User: The target is Gp10: MSALVVRNAIGSVGAAKGYAGAAATGAKSPYYVVSRVSGARDMAIGGATGGKSGVYQIDAYASTYTDADALADRVIERAYAAEQFSVGGVNDLPDDYSSDSGDFRVSLEISVEF

The starting nanobody, numbered sequentially along its chain, is: QVQLVETGGGLVQAGGSLRLSCAASGRADGLSSMAWFRQAPGTEREFVALIFRSGTAVYADSVKGRFVISRDNDKNMAYLQMNSLKSEDTAIYYCGARYPGGNYNLLNPNAWGYWGQGTQVTVSS

Model: All structures and binding outcomes here are computed, with no affinity measurements behind them.

User: What happens in the first round, with p.Gly102Leu, p.Asn105Tyr and p.Leu106Met in the binder's CDR3?

Model: Gly102 grazes the target's Asp92, Asn105 rests on its Gly89 and Val90, and Leu106 packs against its Tyr80, with a backbone hydrogen bond too. Computed binding goes down, so the starting design remains the baseline. No reliable pose emerges. The added bulk may crowd the loop, but no single replacement can be blamed.

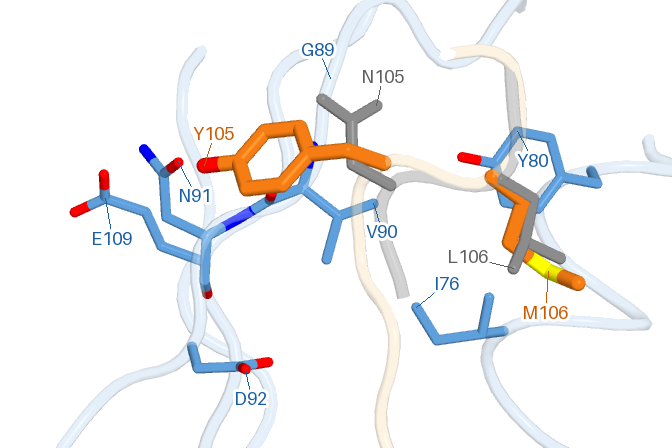
Binder replacements p.Asn105Tyr and p.Leu106Met are overlaid on the baseline pose near target Tyr80 and Val90, with old side chains gray, new ones orange and target residues blue. Each close-up shows one of several predicted models, with close polar atoms joined by dashes; the text goes by what most predictions agree on, which may be fewer bonds.

User: What about p.Ser54His and p.Thr56Asn in CDR2, with p.Pro100Asn in CDR3?

Model: Ser54 and Thr56 both hydrogen-bond to Glu77 on a target helix, while Pro100 brushes the target's Asp73. The set is predicted to be severely damaging and is dropped. The model cannot place this variant confidently. Exchanging both small hydroxyl side chains may disturb the fit around Glu77.

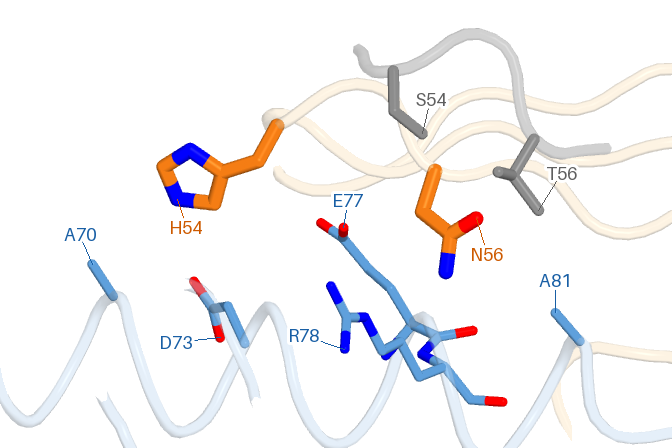
Binder replacements p.Thr56Asn and p.Ser54His appear with target Asp73, Glu77 and Ala81.

User: And p.Ala57Thr in CDR2, with p.Pro100Ser and p.Gly102Lys in CDR3?

Model: Ala57 has no stable contact, and Pro100 and Gly102 only skim the target's Asp73 and Asp92, respectively. This variant is predicted to bind more tightly and becomes the baseline, carrying all three replacements forward.

Lys102 packs on the target's Asp92, hydrogen-bonds to the backbone of its Leu93 and Ser107, and forms a salt bridge with its Asp95. Ser100 settles against Asp73, the binder's Asn103 gains a backbone hydrogen bond to Asp92, and Thr57 stays out of contact. A long, positive side chain plausibly suits this acidic patch, although this round does not isolate its share.

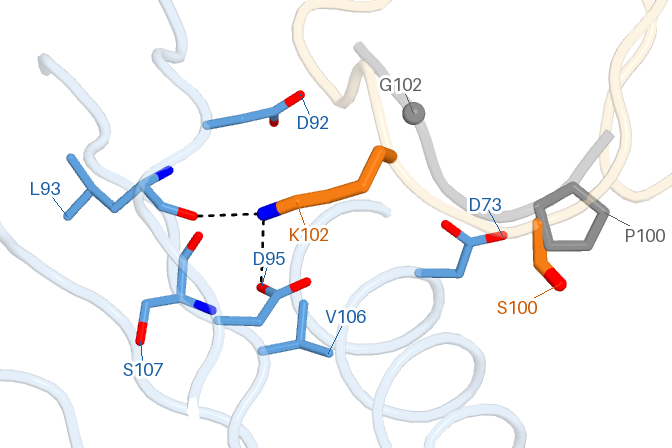
Binder replacements p.Gly102Lys and p.Pro100Ser appear with target Asp73, Asp92 and Asp95.

User: How do p.Phe52Arg in CDR2 and p.Gly101Gln and p.Tyr104Trp in CDR3 fare?

Model: Phe52 lies against the target's Glu77, and Gly101 grazes its Asp69 and Asp73. Tyr104 hydrogen-bonds to the target's Asp69 and Tyr80 and packs among its Ala72, Asp73, Ile76 and Leu108. Computed binding falls steeply, and the baseline stands. There is no dependable pose to inspect. Tryptophan is larger and lacks tyrosine's hydroxyl, so it may fit poorly, but the other replacements could matter as much.

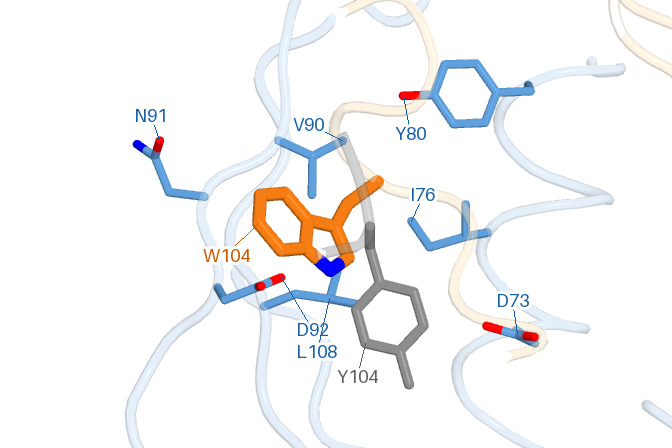
Binder replacement p.Tyr104Trp is overlaid on the baseline pose near target Asp73, Ile76 and Leu108.

User: What comes of p.Ser32Asn in CDR1, with p.Gly101Ser and p.Asn103Trp in CDR3?

Model: Ser32 hydrogen-bonds to the target's Asp73, Gly101 skims its Asp69 and Asp73, and Asn103's backbone bonds to its Asp92. The variant is inferior by the score and is set aside.

The pose shifts. Trp103 packs on the target's Asp73, Ile76, Val90 and Leu108, and the binder's Asn105 reaches target Gly88, but Asn32 and Ser101 hold no lasting contact. Ser100's packing, Lys102's salt bridge and Tyr104's bond to the Asp69 backbone disappear. The new hydrophobic packing apparently fails to repay those losses.

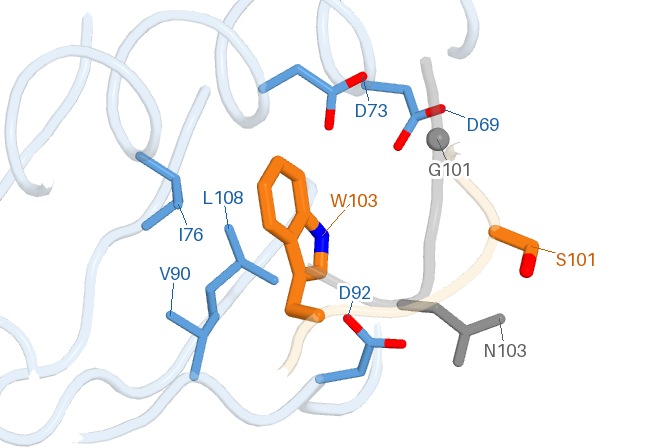
Binder replacements p.Asn103Trp and p.Gly101Ser appear with target Ile76, Val90 and Leu108.

User: What about p.Ser32Glu, p.Phe52Asn and p.Arg98His, one in each CDR?

Model: Ser32 hydrogen-bonds to the target's Asp73, Arg98 forms a salt bridge with that same residue, and Phe52 packs on its Glu77. The trio is predicted to bind far more weakly and is discarded. Its placement is uncertain. Glutamate could repel Asp73, and histidine, shorter than arginine and mostly neutral, is unlikely to preserve the bridge.

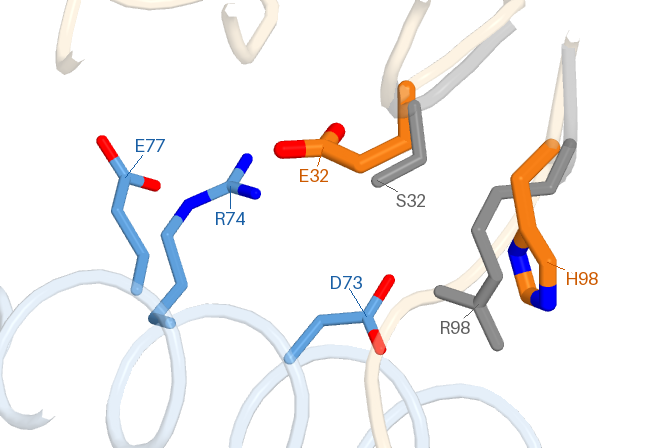
Binder replacements p.Arg98His and p.Ser32Glu are overlaid on the baseline pose near target Asp73, Arg74 and Glu77.

User: And p.Ser54Ala, p.Asn103Glu and p.Asn105Asp?

Model: Ser54 hydrogen-bonds to the target's Glu77, Asn103's backbone bonds to its Asp92, and Asn105 rests on its Val90. Computed binding drops sharply, leaving the baseline unchanged. No convincing pose results. Adding negative charges to a loop that faces an acidic surface is a plausible cause.

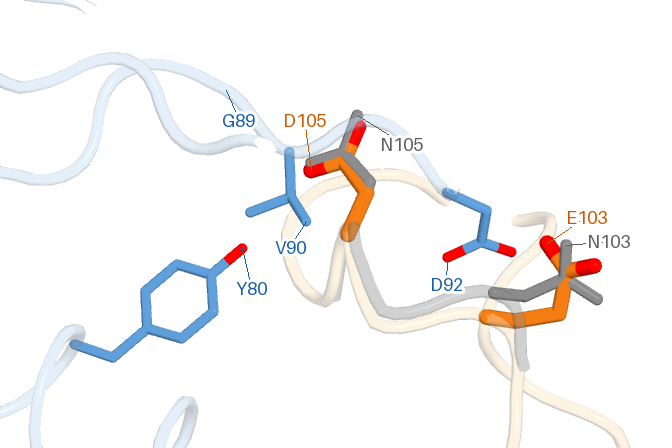
Binder replacements p.Asn105Asp and p.Asn103Glu appear with target Tyr80, Val90 and Asp92.

User: What do p.Ser54Gly in CDR2 and p.Gly101Thr and p.Trp112Tyr in CDR3 do?

Model: Ser54 bonds to the target's Glu77, Gly101 lightly touches its Asp69 and Asp73, and Trp112 has no regular partner. Together the replacements are predicted to be advantageous, and all enter the baseline.

The backbones of the binder's Gly54, Gly55 and Thr56 now hydrogen-bond to Glu77, and Phe52 gains packing on target Ile76. Thr101 only brushes Asp69, and Tyr112 remains out of contact. Meanwhile, Tyr104 and Leu106 lose their backbone bonds to target Tyr80, and Leu106 its packing there. Glycine's flexibility may let CDR2 cradle the carboxylate, though the credit belongs to the set.

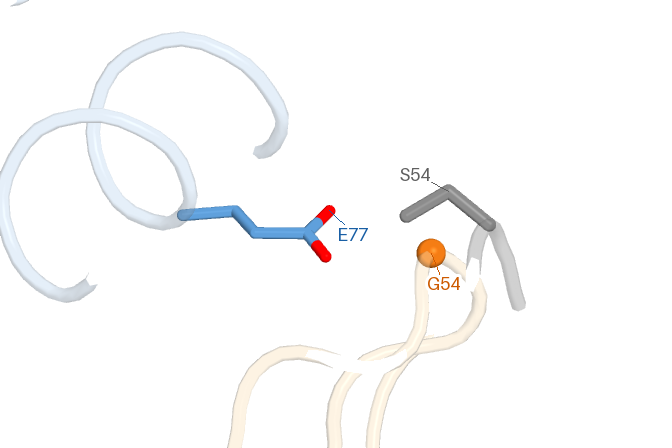
Binder replacement p.Ser54Gly appears with target Glu77.

User: What follows from p.Gly54Tyr, p.Arg98Asn and p.Asn103Glu?

Model: Gly54 and Asn103 bond through their backbones to the target's Glu77 and Asp92, respectively, and Arg98 pairs with its Asp73. This variant is far inferior by the score and is not kept.

The binder shifts position. Tyr54 keeps the backbone bond and packs on target Arg74 and Glu77, but Asn98 loses contact and Glu103 merely grazes target Val90. The binder's Thr101, Lys102 and Leu106 gain bonds to target Asp73, Asp69 and Tyr80, respectively, while Ser32 and Gly55 lose theirs and Phe52 leaves Ile76. Removing a positive charge and adding a negative one probably suits this acidic face badly.

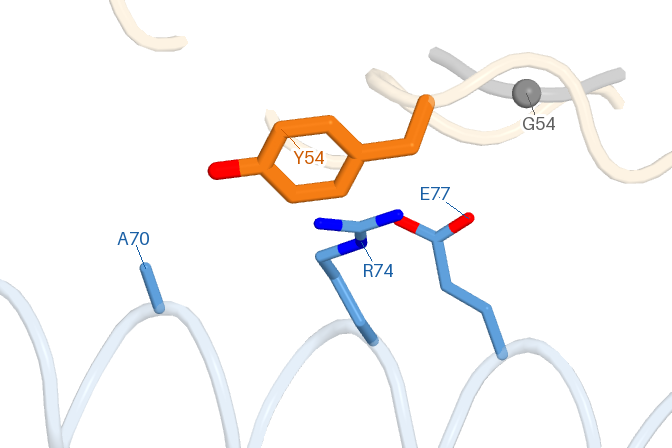
Binder replacement p.Gly54Tyr appears with target Ala70, Arg74 and Glu77.

User: What about p.Lys102Pro alone?

Model: Lys102 bridges to the target's Asp95, packs on its Asp92 and bonds to the backbone of its Leu93 and Ser107. The replacement is predicted to be very damaging, so lysine stays. The complex has no trustworthy pose. Proline lacks the amine for those polar bonds and may also constrain the loop.

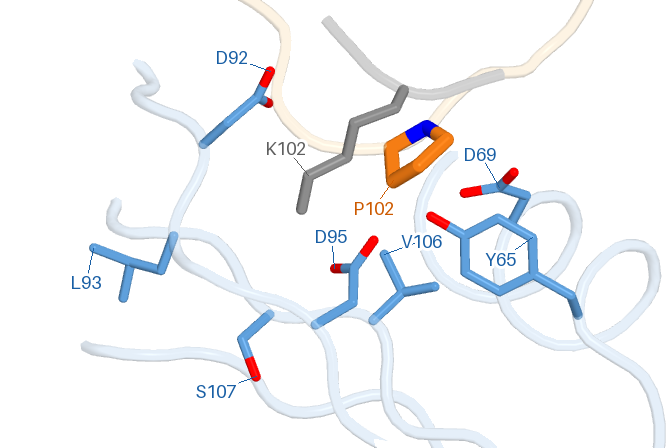
Binder replacement p.Lys102Pro is overlaid on the baseline pose near target Asp92, Asp95 and Ser107.

User: And p.Phe52Tyr alone?

Model: Phe52 packs against the target's Ile76, Glu77 and Tyr80. Computed binding goes down a long way, and phenylalanine is retained. The model finds no firm placement. Only a hydroxyl is added, which suggests that this spot has little room or no partner for a polar tip.

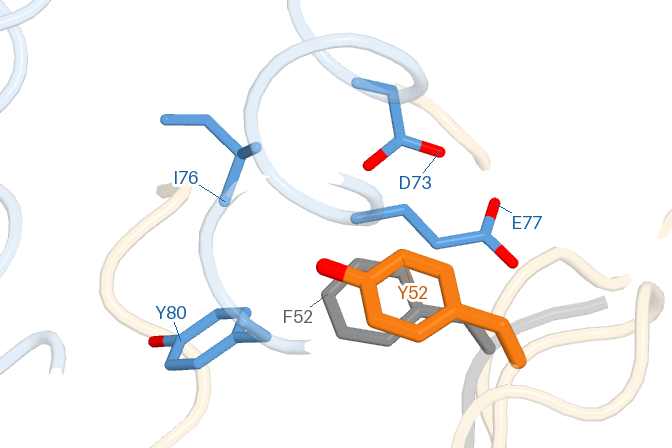
Binder replacement p.Phe52Tyr appears with target Ile76, Glu77 and Tyr80.

User: How does p.Lys102Leu fare?

Model: It replaces the side chain linking CDR3 to the target's Asp92, Leu93, Asp95 and Ser107. The variant is predicted to bind much more weakly and is dropped. Its pose is unresolved. Leucine bends the backbone less than proline, so the missing charge and hydrogen bonds look like the shared problem.

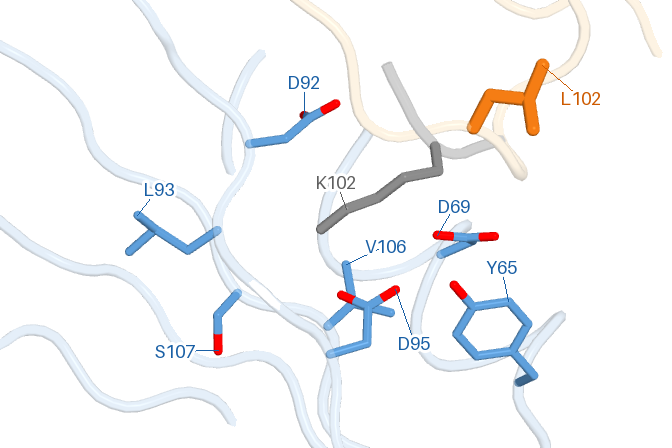
Binder replacement p.Lys102Leu is overlaid on the baseline pose near target Asp92, Leu93 and Asp95.

User: What if p.Phe52Tyr, p.Gly55Asp and p.Lys102Leu come together?

Model: Phe52 sits on the target's helix, Gly55's backbone bonds to its Glu77, and Lys102 reaches its Asp95. By the score, the combination is greatly inferior, and the baseline holds. No credible pose appears. Aspartate might repel Glu77, but the other two replacements are each predicted to be damaging alone, so its effect is unknown.

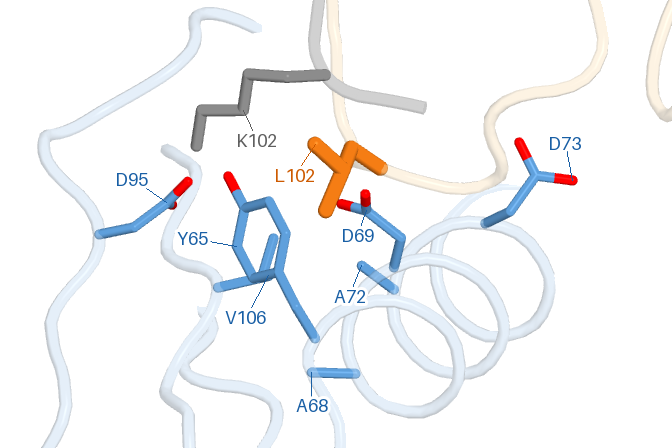
Binder replacement p.Lys102Leu is overlaid on the baseline pose near target Asp69, Asp73 and Asp95.

User: What about p.Ser32Asn, p.Phe52Lys and p.Arg98His?

Model: Ser32 and Arg98 both hold the target's Asp73, and Phe52 covers its Ile76, Glu77 and Tyr80. Computed binding plunges, and none is adopted. The binder cannot be placed with confidence. Any attraction between lysine and Glu77 seems insufficient when the aromatic ring and both Asp73 partners are exchanged.

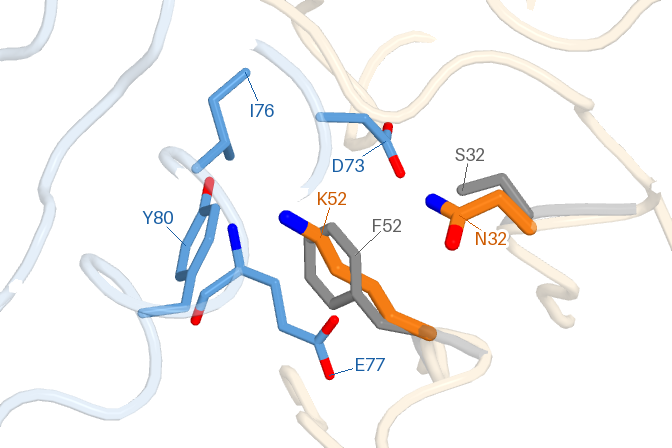
Binder replacements p.Phe52Lys and p.Ser32Asn are overlaid on the baseline pose near target Asp73, Ile76 and Glu77.

User: And p.Lys102His?

Model: Lys102 supplies the salt bridge to the target's Asp95 and the bonds to the nearby target backbone. Histidine is predicted to be highly damaging and is rejected. Again the pose is uncertain. Polarity alone appears inadequate here, probably because histidine lacks lysine's reach and dependable charge.

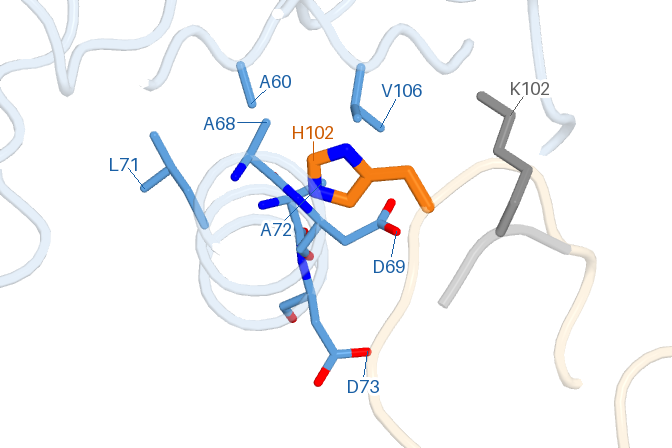
Binder replacement p.Lys102His is overlaid on the baseline pose near target Asp69, Asp73 and Val106.

User: What does p.Asn108Ser in CDR3 do?

Model: Asn108 makes no persistent contact with the target. Computed binding goes up, and this variant becomes the baseline. Ser108 makes no steady contact either, and the binder's Tyr104 loses its packing on target Ala72. The contacts do not explain the gain.

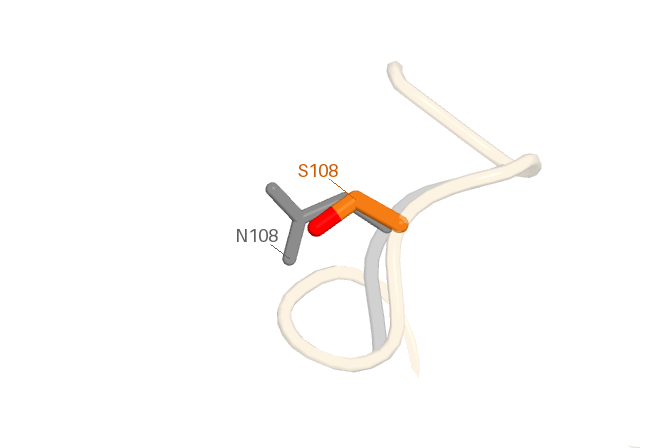
Binder replacement p.Asn108Ser is shown, with no target residue near enough to draw.

User: Which design is best overall?

Model: The current baseline, with p.Ser54Gly, p.Ala57Thr, p.Pro100Ser, p.Gly101Thr, p.Gly102Lys, p.Asn108Ser and p.Trp112Tyr. It is far superior to the start by the score, although its modelled interface is only moderately confident.

Its sequence is: QVQLVETGGGLVQAGGSLRLSCAASGRADGLSSMAWFRQAPGTEREFVALIFRGGTTVYADSVKGRFVISRDNDKNMAYLQMNSLKSEDTAIYYCGARYSTKNYNLLSPNAYGYWGQGTQVTVSS

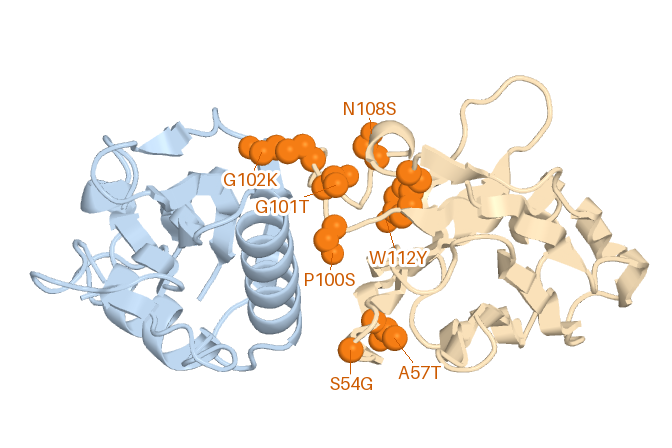
The whole final complex shows the target in pale blue, the binder in pale orange and side chains differing from the start as orange spheres.

User: What does this target want from a binder?

Model: The predictions favor positive charges and hydrogen-bond donors facing its acidic residues. The binder's Lys102 reaches target Asp95 and neighboring backbone, while Arg98 and the small hydroxyl side chains of Ser32 and Ser100 engage target Asp73. A compact CDR2 turn of Gly54, Gly55 and Thr56 offers its backbone to target Glu77.

They also favor aromatic packing: the binder's Phe52 lies on target Ile76 and Tyr80, with Val58 also on Tyr80, and Tyr104 packs on target Ile76 and Leu108 while bonding to Asp69 and Asp92.

Single replacements give the clearest warnings, against proline, leucine or histidine at binder position 102 and tyrosine at 52. More tentatively, since the evidence comes from combined replacements, the predictions argue against losing Arg98, adding acidic side chains at the interface, or putting bulky residues at binder positions 54 and 103.